Client: The target is an acyl dehydratase from Actinomycetes: MRREFSQIGIGDEIEEQSHRPTQVQLFRYSAVTWNSHRIHYDRPYAEKEGYPDVLVQSHLHGAFLTKLCTDWMGEDGRLVRLALRVRRFAVPGDVLVCRGTVVDKAVVDGEGRVTLRLEEVRSDGEVCAPGEAVVAFPLAET

The starting minibinder, 63 residues long, is: MKVIHVAKSPFKDKNEPPIYYLMVGDEIYVVIVKNPKSKEEAIKALEGKTIEEIRKNFYAEKI

Computed backbone of the complex, before any changes:
């Protein structure tokens, strides 16, 4: 247990994480999920559709932001809600930086709840995925 | 290494099985959990286990 609700402040920034998706990762994701959409693994198809390469799946964007939250919250934290939108596509080789800020904290239903504003940003500065999470912590008890 | 956290993917799929993220050290694994009784039962089946244990009953892949 590394994170205590009482020590969390509004305005706190989560330690950034970066990811550089690879074609192999996209392939593995499609294979394990039986996601047959060609845009994610068939570059000639993606190019015919007007994209520069195959596209990172929405679920990978979700995975990266989920990891940001769960690494920050620690073992005693619980992810209550995660929501995000993919506004811009990413391709293999893009660097995606995940960041978050504490924007609210409150005691709700006997536990400490923290609201995080999240974003996934491409190396060109464009936001791929804005998001929000709610994380719950046990309250310290003596 | 054990799965520390399990999270259901936030993306809604009407006719697809639920997709779960498994946090293992610095790595992310993805798994499909077919026909769980609930999200809580799916998490219980995965959390605290090694990937080797999980692969006995699930197709899990590092991403």
């Amino acid at each position: 247990m590394r994170r205590e609700f009482s020590q969390i402040g509004i305005g706190d920034e989560i330690e950034e994480q970066s990811h550089r998706p690879t074609q192999v990762q996209l392939f593995r994701y499609s294979a394990v999920t039986w996601n047959s959409h060609r845009i994610h693994y068939d570059r000639p198809y993606a190019e015919k559709e007007g994209y520069p390469d195959v596209l990172v799946q929405s679920h990978l964007h979700g995975a990266f932001l989920t990891k940001l939250c769960t690494d920050w919250m620690g073992e005693d934290g619980r992810l209550v809600r995660l929501a995000l939108r993919v506004r811009r596509f990413a391709v293999p080789g893009d660097v995606l930086v995940c960041r978050g800020t504490v924007v609210d904290k409150a005691v709700v239903d006997g536990e400490g709840r923290v609201t995080l504003r999240l974003e996934e940003v491409r190396s060109d500065g464009e936001v791929c995925a804005p998001g929000e999470a709610v994380v719950a912590f046990p309250l310290a008890e003596t | 290494m054990k799965v520390i956290h399990v999270a259901k993917s936030p993306f809604k799929d009407k006719n697809e099985p639920p997709i779960y993220y498994l946090m293992v050290g610095d790595e992310i694994y993805v798994v499909i959990v077919k026909n769980p009784k609930s999200k809580e039962e799916a998490i219980k089946a995965l959390e605290g286990k090694t990937i080797e244990e999980i692969r006995k009953n699930f197709y899990a892949e590092k991403i």

What is the site like?

Consultant: It is mostly helical, running from target Gln25 to Thr33 and from Ser58 to Met73, with strand residues Leu82 and Leu84 alongside. The binder meets it with three strands and adjoining loops. Every structure and outcome here is a prediction, and none rests on a binding measurement. Each step is compared with the template, meaning the best design so far.

Client: What happens with p.Met23Tyr in the binder's second strand, together with p.Lys62Asp near its C terminus?

Consultant: The pair is expected to hurt badly. Binder Met23 lies against target Thr66 and Lys67, while binder Lys62 only grazes target Arg28. The variant has no reliably predicted pose, and this step alone cannot divide the blame.

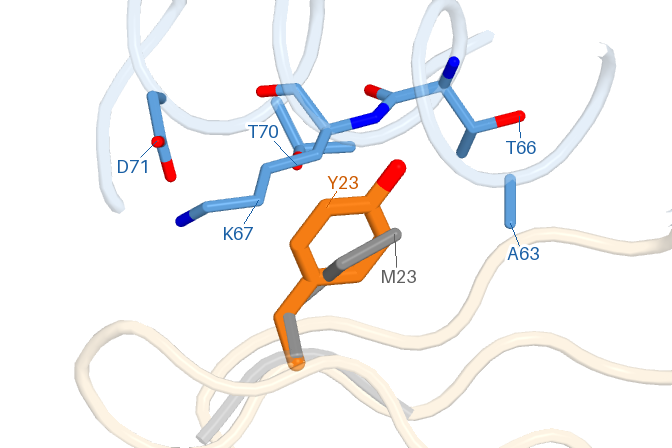
Binder p.Met23Tyr is overlaid on the earlier pose near target Thr66 and Lys67, with the old side chain gray, the new one orange and target residues blue. In every panel, a dashed line is a polar contact in that particular model; the text goes by what most predictions agree on, which may be fewer bonds.

Client: And p.Ile28Lys, in the third strand?

Consultant: That is expected to hurt. Binder Ile28 rests on target Ala63 and Lys67, and with lysine the binder's placement becomes uncertain. Plausibly, a positive charge is a poor substitute for a nonpolar contact beside the target's own lysine.

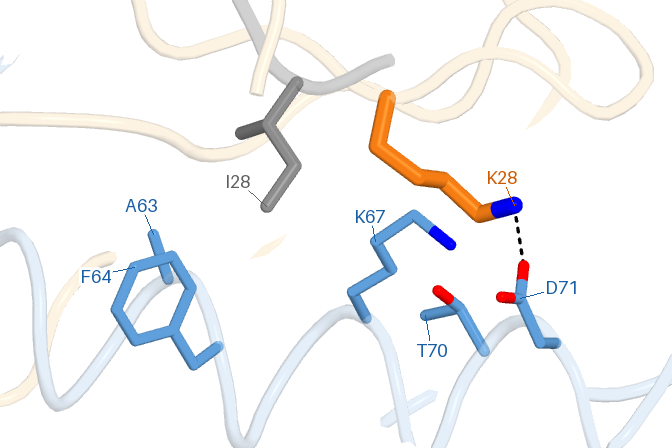
Binder p.Ile28Lys is shown with target Ala63, Phe64 and Lys67.

Client: What about p.Ala7Leu, in the first strand?

Consultant: It is expected to hurt a great deal. Binder Ala7 just brushes target Thr66 and Leu79. Leucine may not fit the space available, although there is no dependable pose to confirm that.

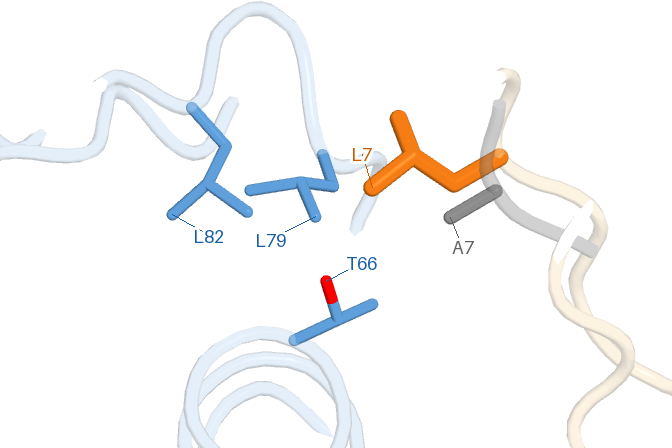
Binder p.Ala7Leu appears beside target Thr66, Leu79 and Leu82.

Client: How does p.Lys62Tyr fare?

Consultant: This replacement is expected to hurt. The new ring packs against target Arg28, which the lysine hardly reaches, but binder Glu61 loses its salt bridge to that arginine. The added packing seems not to repay the lost charge pair.

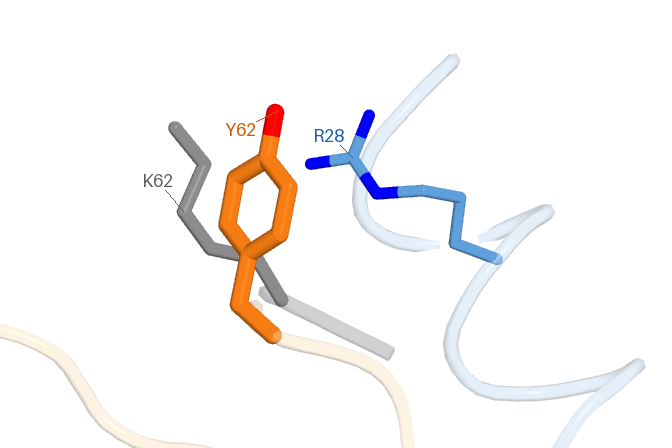
Binder p.Lys62Tyr is drawn with target Arg28.

Client: What does p.Pro10Ile do, in the loop after the first strand?

Consultant: It is expected to hurt severely. Binder Pro10 sits on target Leu82 and Leu84, whereas the isoleucine variant cannot be placed with confidence. Both residues are nonpolar, so proline's compact ring and its restraint on the backbone may be what matters.

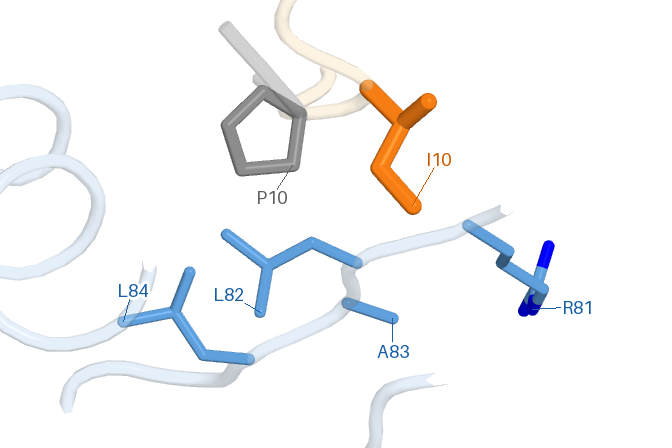
Binder p.Pro10Ile is shown near target Leu82 and Leu84.

Client: And p.Asp13Ile, in the same loop?

Consultant: That one is expected to hurt. Binder Asp13 forms a hydrogen bond with target His59, which an isoleucine side chain cannot do. Losing it may unsettle the loop, but the variant's pose is too uncertain to tell.

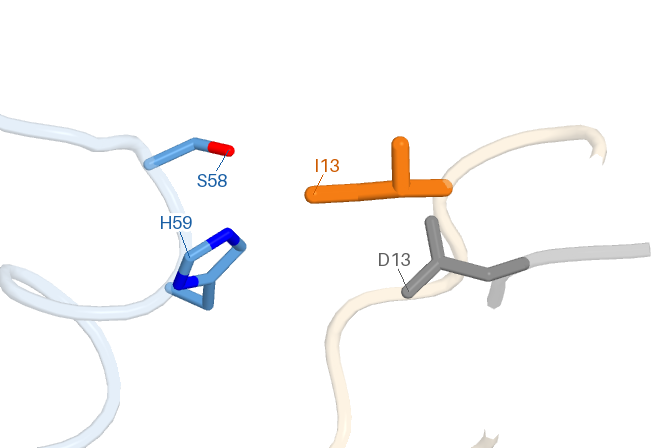
Binder p.Asp13Ile appears with target Ser58 and His59.

Client: What about p.Ile32Val, in the third strand?

Consultant: This is expected to help, and it joins the template. Binder position 32 touches target Thr33 with either residue. Valine keeps the branched, nonpolar shape with one carbon fewer and may fit more comfortably, but the contacts themselves do not explain the gain.

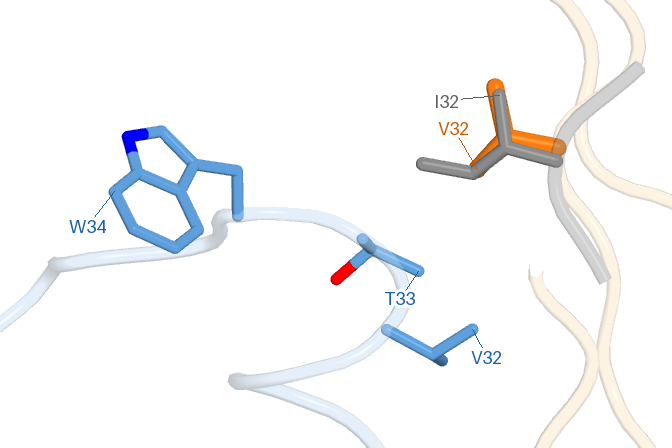
Binder p.Ile32Val is drawn beside target Val32, Thr33 and Trp34.

Client: How does p.Lys62Asp do alone on that template?

Consultant: It is expected to hurt greatly. Binder Lys62 now lies near the like charge of target Arg28, so an acid might look attractive, yet no trustworthy pose emerges. Simple charge pairing fails to explain this. The replacement could account for the first step's loss, though that does not clear binder Tyr23.

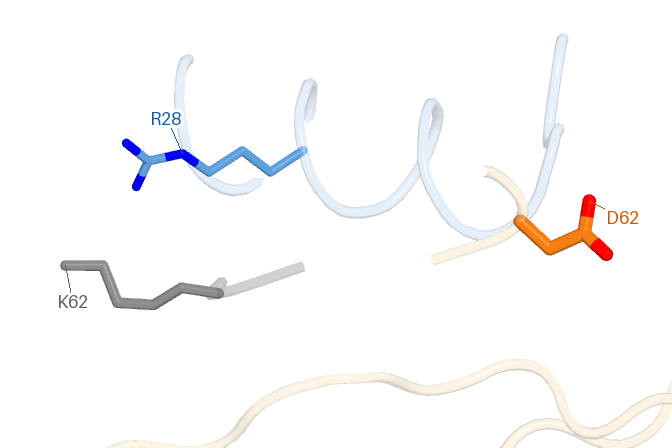
Binder p.Lys62Asp is overlaid on the earlier pose beside target Arg28.

Client: What happens with p.His5Gly, in the first strand?

Consultant: The change is expected to hurt badly. Binder His5 nestles against target Thr70, Met73 and Glu75 and hydrogen bonds to the backbone of target Gly74. Glycine removes the side chain and may also loosen the strand, which could explain why the pose becomes doubtful.

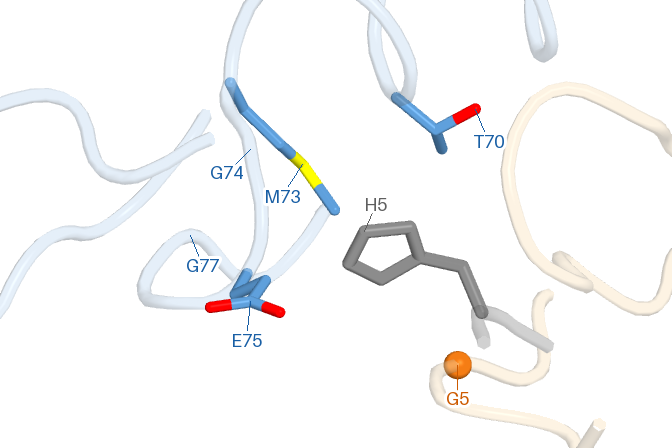
Binder p.His5Gly is shown with target Thr70, Met73, Gly74 and Glu75.

Client: And p.His5Leu?

Consultant: Leucine, too, is expected to hurt badly, again leaving the placement unresolved. It supplies bulk, but its side chain cannot hydrogen bond to target Gly74. Together, the two replacements suggest that this spot needs histidine's flat shape, its polarity, or both.

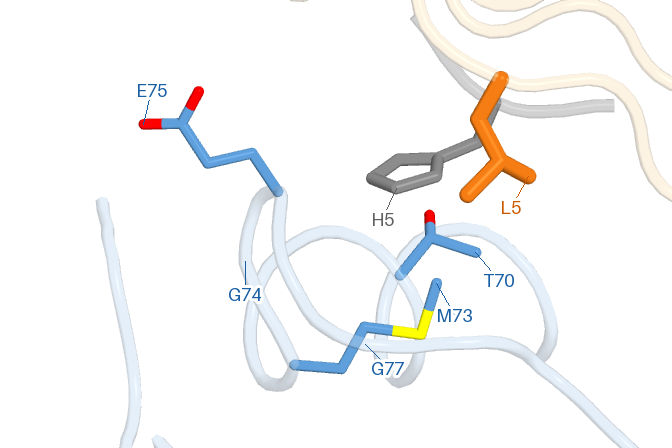
Binder p.His5Leu appears among target Thr70, Met73, Gly74 and Glu75.

Client: What about p.Pro10Leu?

Consultant: It is expected to hurt. Leucine keeps the contact with target Leu82 but trades Leu84 for Arg81, and binder Tyr21 loses its hydrogen bond to the backbone of target Ala63. As with isoleucine, a larger residue probably seats the loop less well than proline.

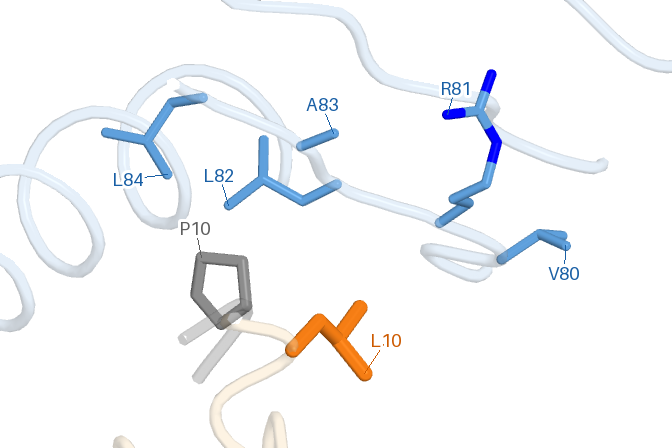
Binder p.Pro10Leu is drawn with target Arg81, Leu82 and Leu84.

Client: How does p.Ile19Leu fare, in the second strand?

Consultant: This is expected to hurt a great deal. Both isomers touch target Thr33 and His59, and binder Asp26 even gains a backbone hydrogen bond to target Lys67, so the contacts leave the loss unexplained. Isoleucine's branching next to the backbone generally suits strands, which may matter here.

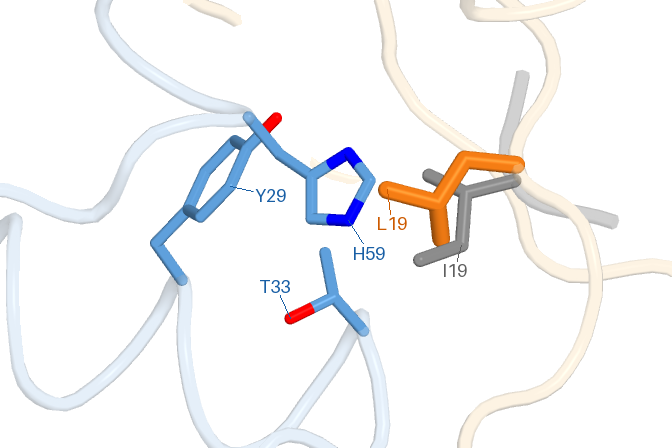
Binder p.Ile19Leu is shown beside target Tyr29, Thr33 and His59.

Client: What about two loop replacements together, p.Phe11Ile and p.Glu47Lys?

Consultant: Together they are expected to help, and both enter the template. Binder Ile11 covers target Ser58, His59 and Leu84, as phenylalanine does, so that patch apparently needs no aromatic ring. Binder position 47 has no lasting target contact with either charge, and binder Tyr21 stops packing against target His59. Neither replacement can be credited separately.

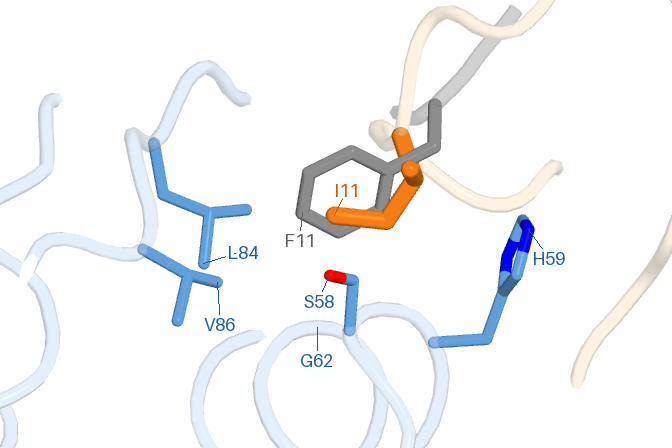
Binder p.Phe11Ile appears with target Ser58, His59 and Leu84.

Client: And p.Tyr21Phe, in the second strand?

Consultant: That is expected to help, so the template takes it on. Binder Tyr21 hydrogen bonds to the backbone of target His59 and Ala63 while lying against Gly62, Ala63 and Thr66. Phenylalanine gives up those bonds, keeps the packing and regains packing with target His59. A helix backbone already has its own hydrogen bond partners, so burying a hydroxyl there may cost more than it returns.

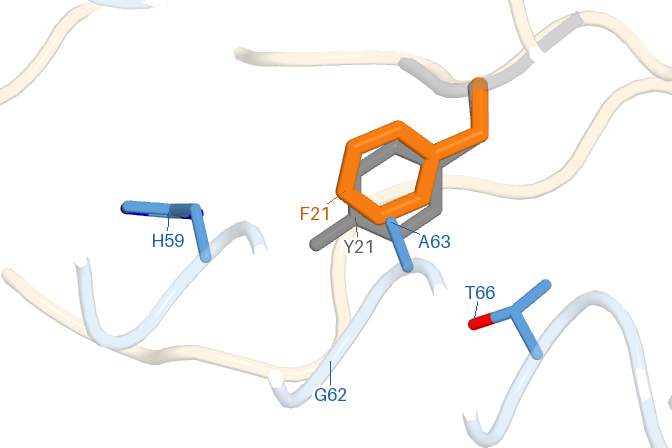
Binder p.Tyr21Phe is drawn against target His59, Gly62, Ala63 and Thr66.

Client: What do p.Pro10Lys and p.Glu61Met do in combination?

Consultant: They are expected to hurt severely. In this template binder Pro10 contacts target Gly62, Leu82 and Leu84, whereas lysine merely skims Leu82. Binder Met61, in the C-terminal loop, keeps target Arg28 and Val32 and adds Tyr29, but cannot form the salt bridge. The pose shifts, with binder Met23 moving from target Thr66 to Thr70 and binder Ile63 reaching target Ala63. Either replacement, or both, could be responsible.

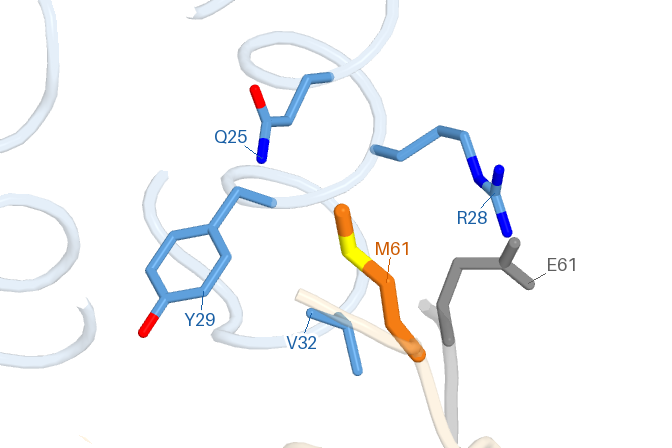
Binder p.Glu61Met is shown with target Arg28, Tyr29 and Val32.

Client: How about p.Ala7Ile with p.Ile11Ser?

Consultant: This step is expected to hurt. Binder Ile7 packs against target Thr66, Thr70 and Leu79, where alanine makes only glancing contact, and binder Met23 gains target Thr70. However, binder Ser11 keeps only target His59, giving up Ser58 and Leu84, and binder Phe21 loses target His59. The lost nonpolar cover may outweigh the additions, though the two effects cannot be separated.

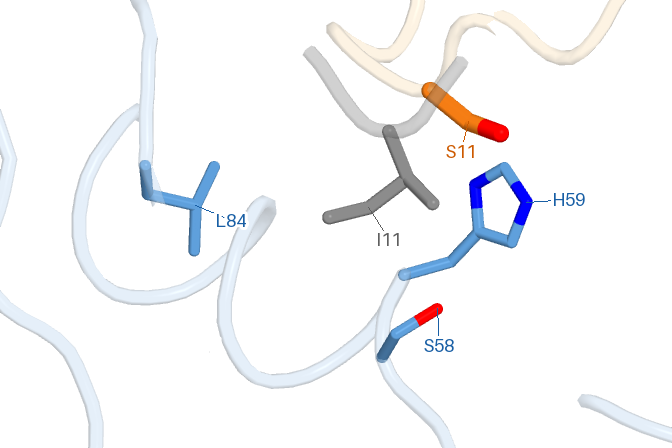
Binder p.Ile11Ser appears beside target Ser58, His59 and Leu84.

Client: And p.Glu16Asp, in the loop before the second strand?

Consultant: It is expected to make little difference, and the template keeps Glu16. Either acid touches target His59 and hydrogen bonds to it, so the shorter side chain seems sufficient. Binder Phe21 loses contact with target Gly62 at no evident cost.

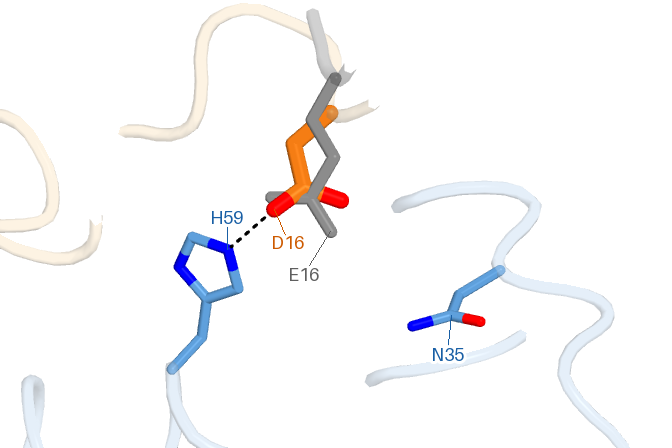
Binder p.Glu16Asp is drawn with target Asn35 and His59.

Client: What happens with p.Phe21Lys?

Consultant: Lysine is expected to hurt greatly. The binder's ring lies across target His59, Gly62, Ala63 and Thr66, and without it no convincing pose is found. The small glycine and alanine probably offer a flat surface that suits a ring and gives a buried charge no partner.

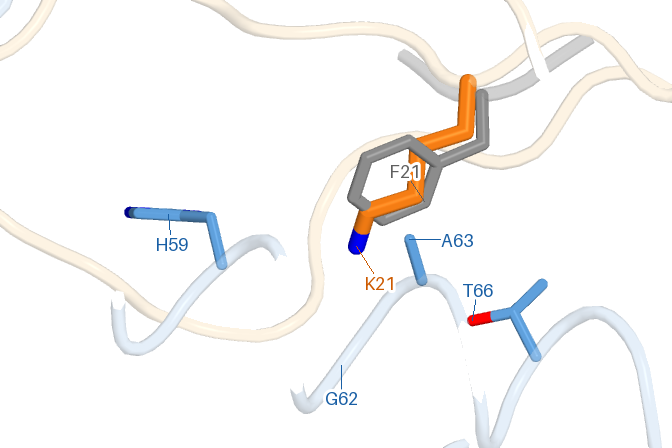
Binder p.Phe21Lys is shown against target His59, Gly62, Ala63 and Thr66.

Client: Which design comes out best overall?

Consultant: The one carrying p.Phe11Ile, p.Tyr21Phe, p.Ile32Val and p.Glu47Lys, which is predicted to be far better than the start: MKVIHVAKSPIKDKNEPPIYFLMVGDEIYVVVVKNPKSKEEAIKALKGKTIEEIRKNFYAEKI

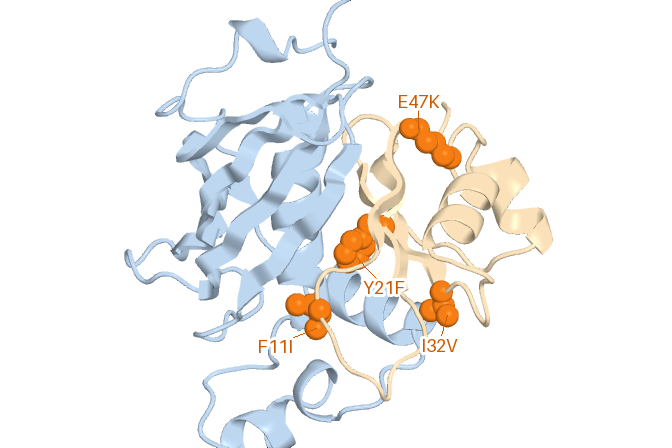
The whole final complex is shown with the target pale blue, the binder pale orange and the side chains that differ from the start as orange spheres.

Client: So what does this target want from a binder?

Consultant: The predictions favor a nonpolar strand face against the target's helices. At binder position 21, over target Gly62 and Ala63, phenylalanine is preferred to tyrosine and strongly preferred to lysine. Beside target Thr33, the binder does better with Ile19 than leucine and with Val32 than isoleucine. Binder Met23 and Ile28 cover target Lys67, while binder Val30, Tyr59 and Ile63, none of them varied here, extend the packing around target Tyr29 and Val32.

Around that face, they favor binder Pro10 and a nonpolar residue such as Ile11 against target Leu84. The favored polar contacts are binder His5 to the backbone of target Gly74, binder Glu61 to target Arg28, and binder Ser9 and either acid at position 16 to target His59. Binder Asp13 and Lys62 also look worth keeping, although neither is a main contact in the final model.

The predictions argue against lysine in the nonpolar face, bulkier residues in place of binder Pro10, leucine at binder position 7 and aspartate at 62. They also discourage trading the hydrogen bond of binder His5 or the salt bridge of binder Glu61 for nonpolar bulk.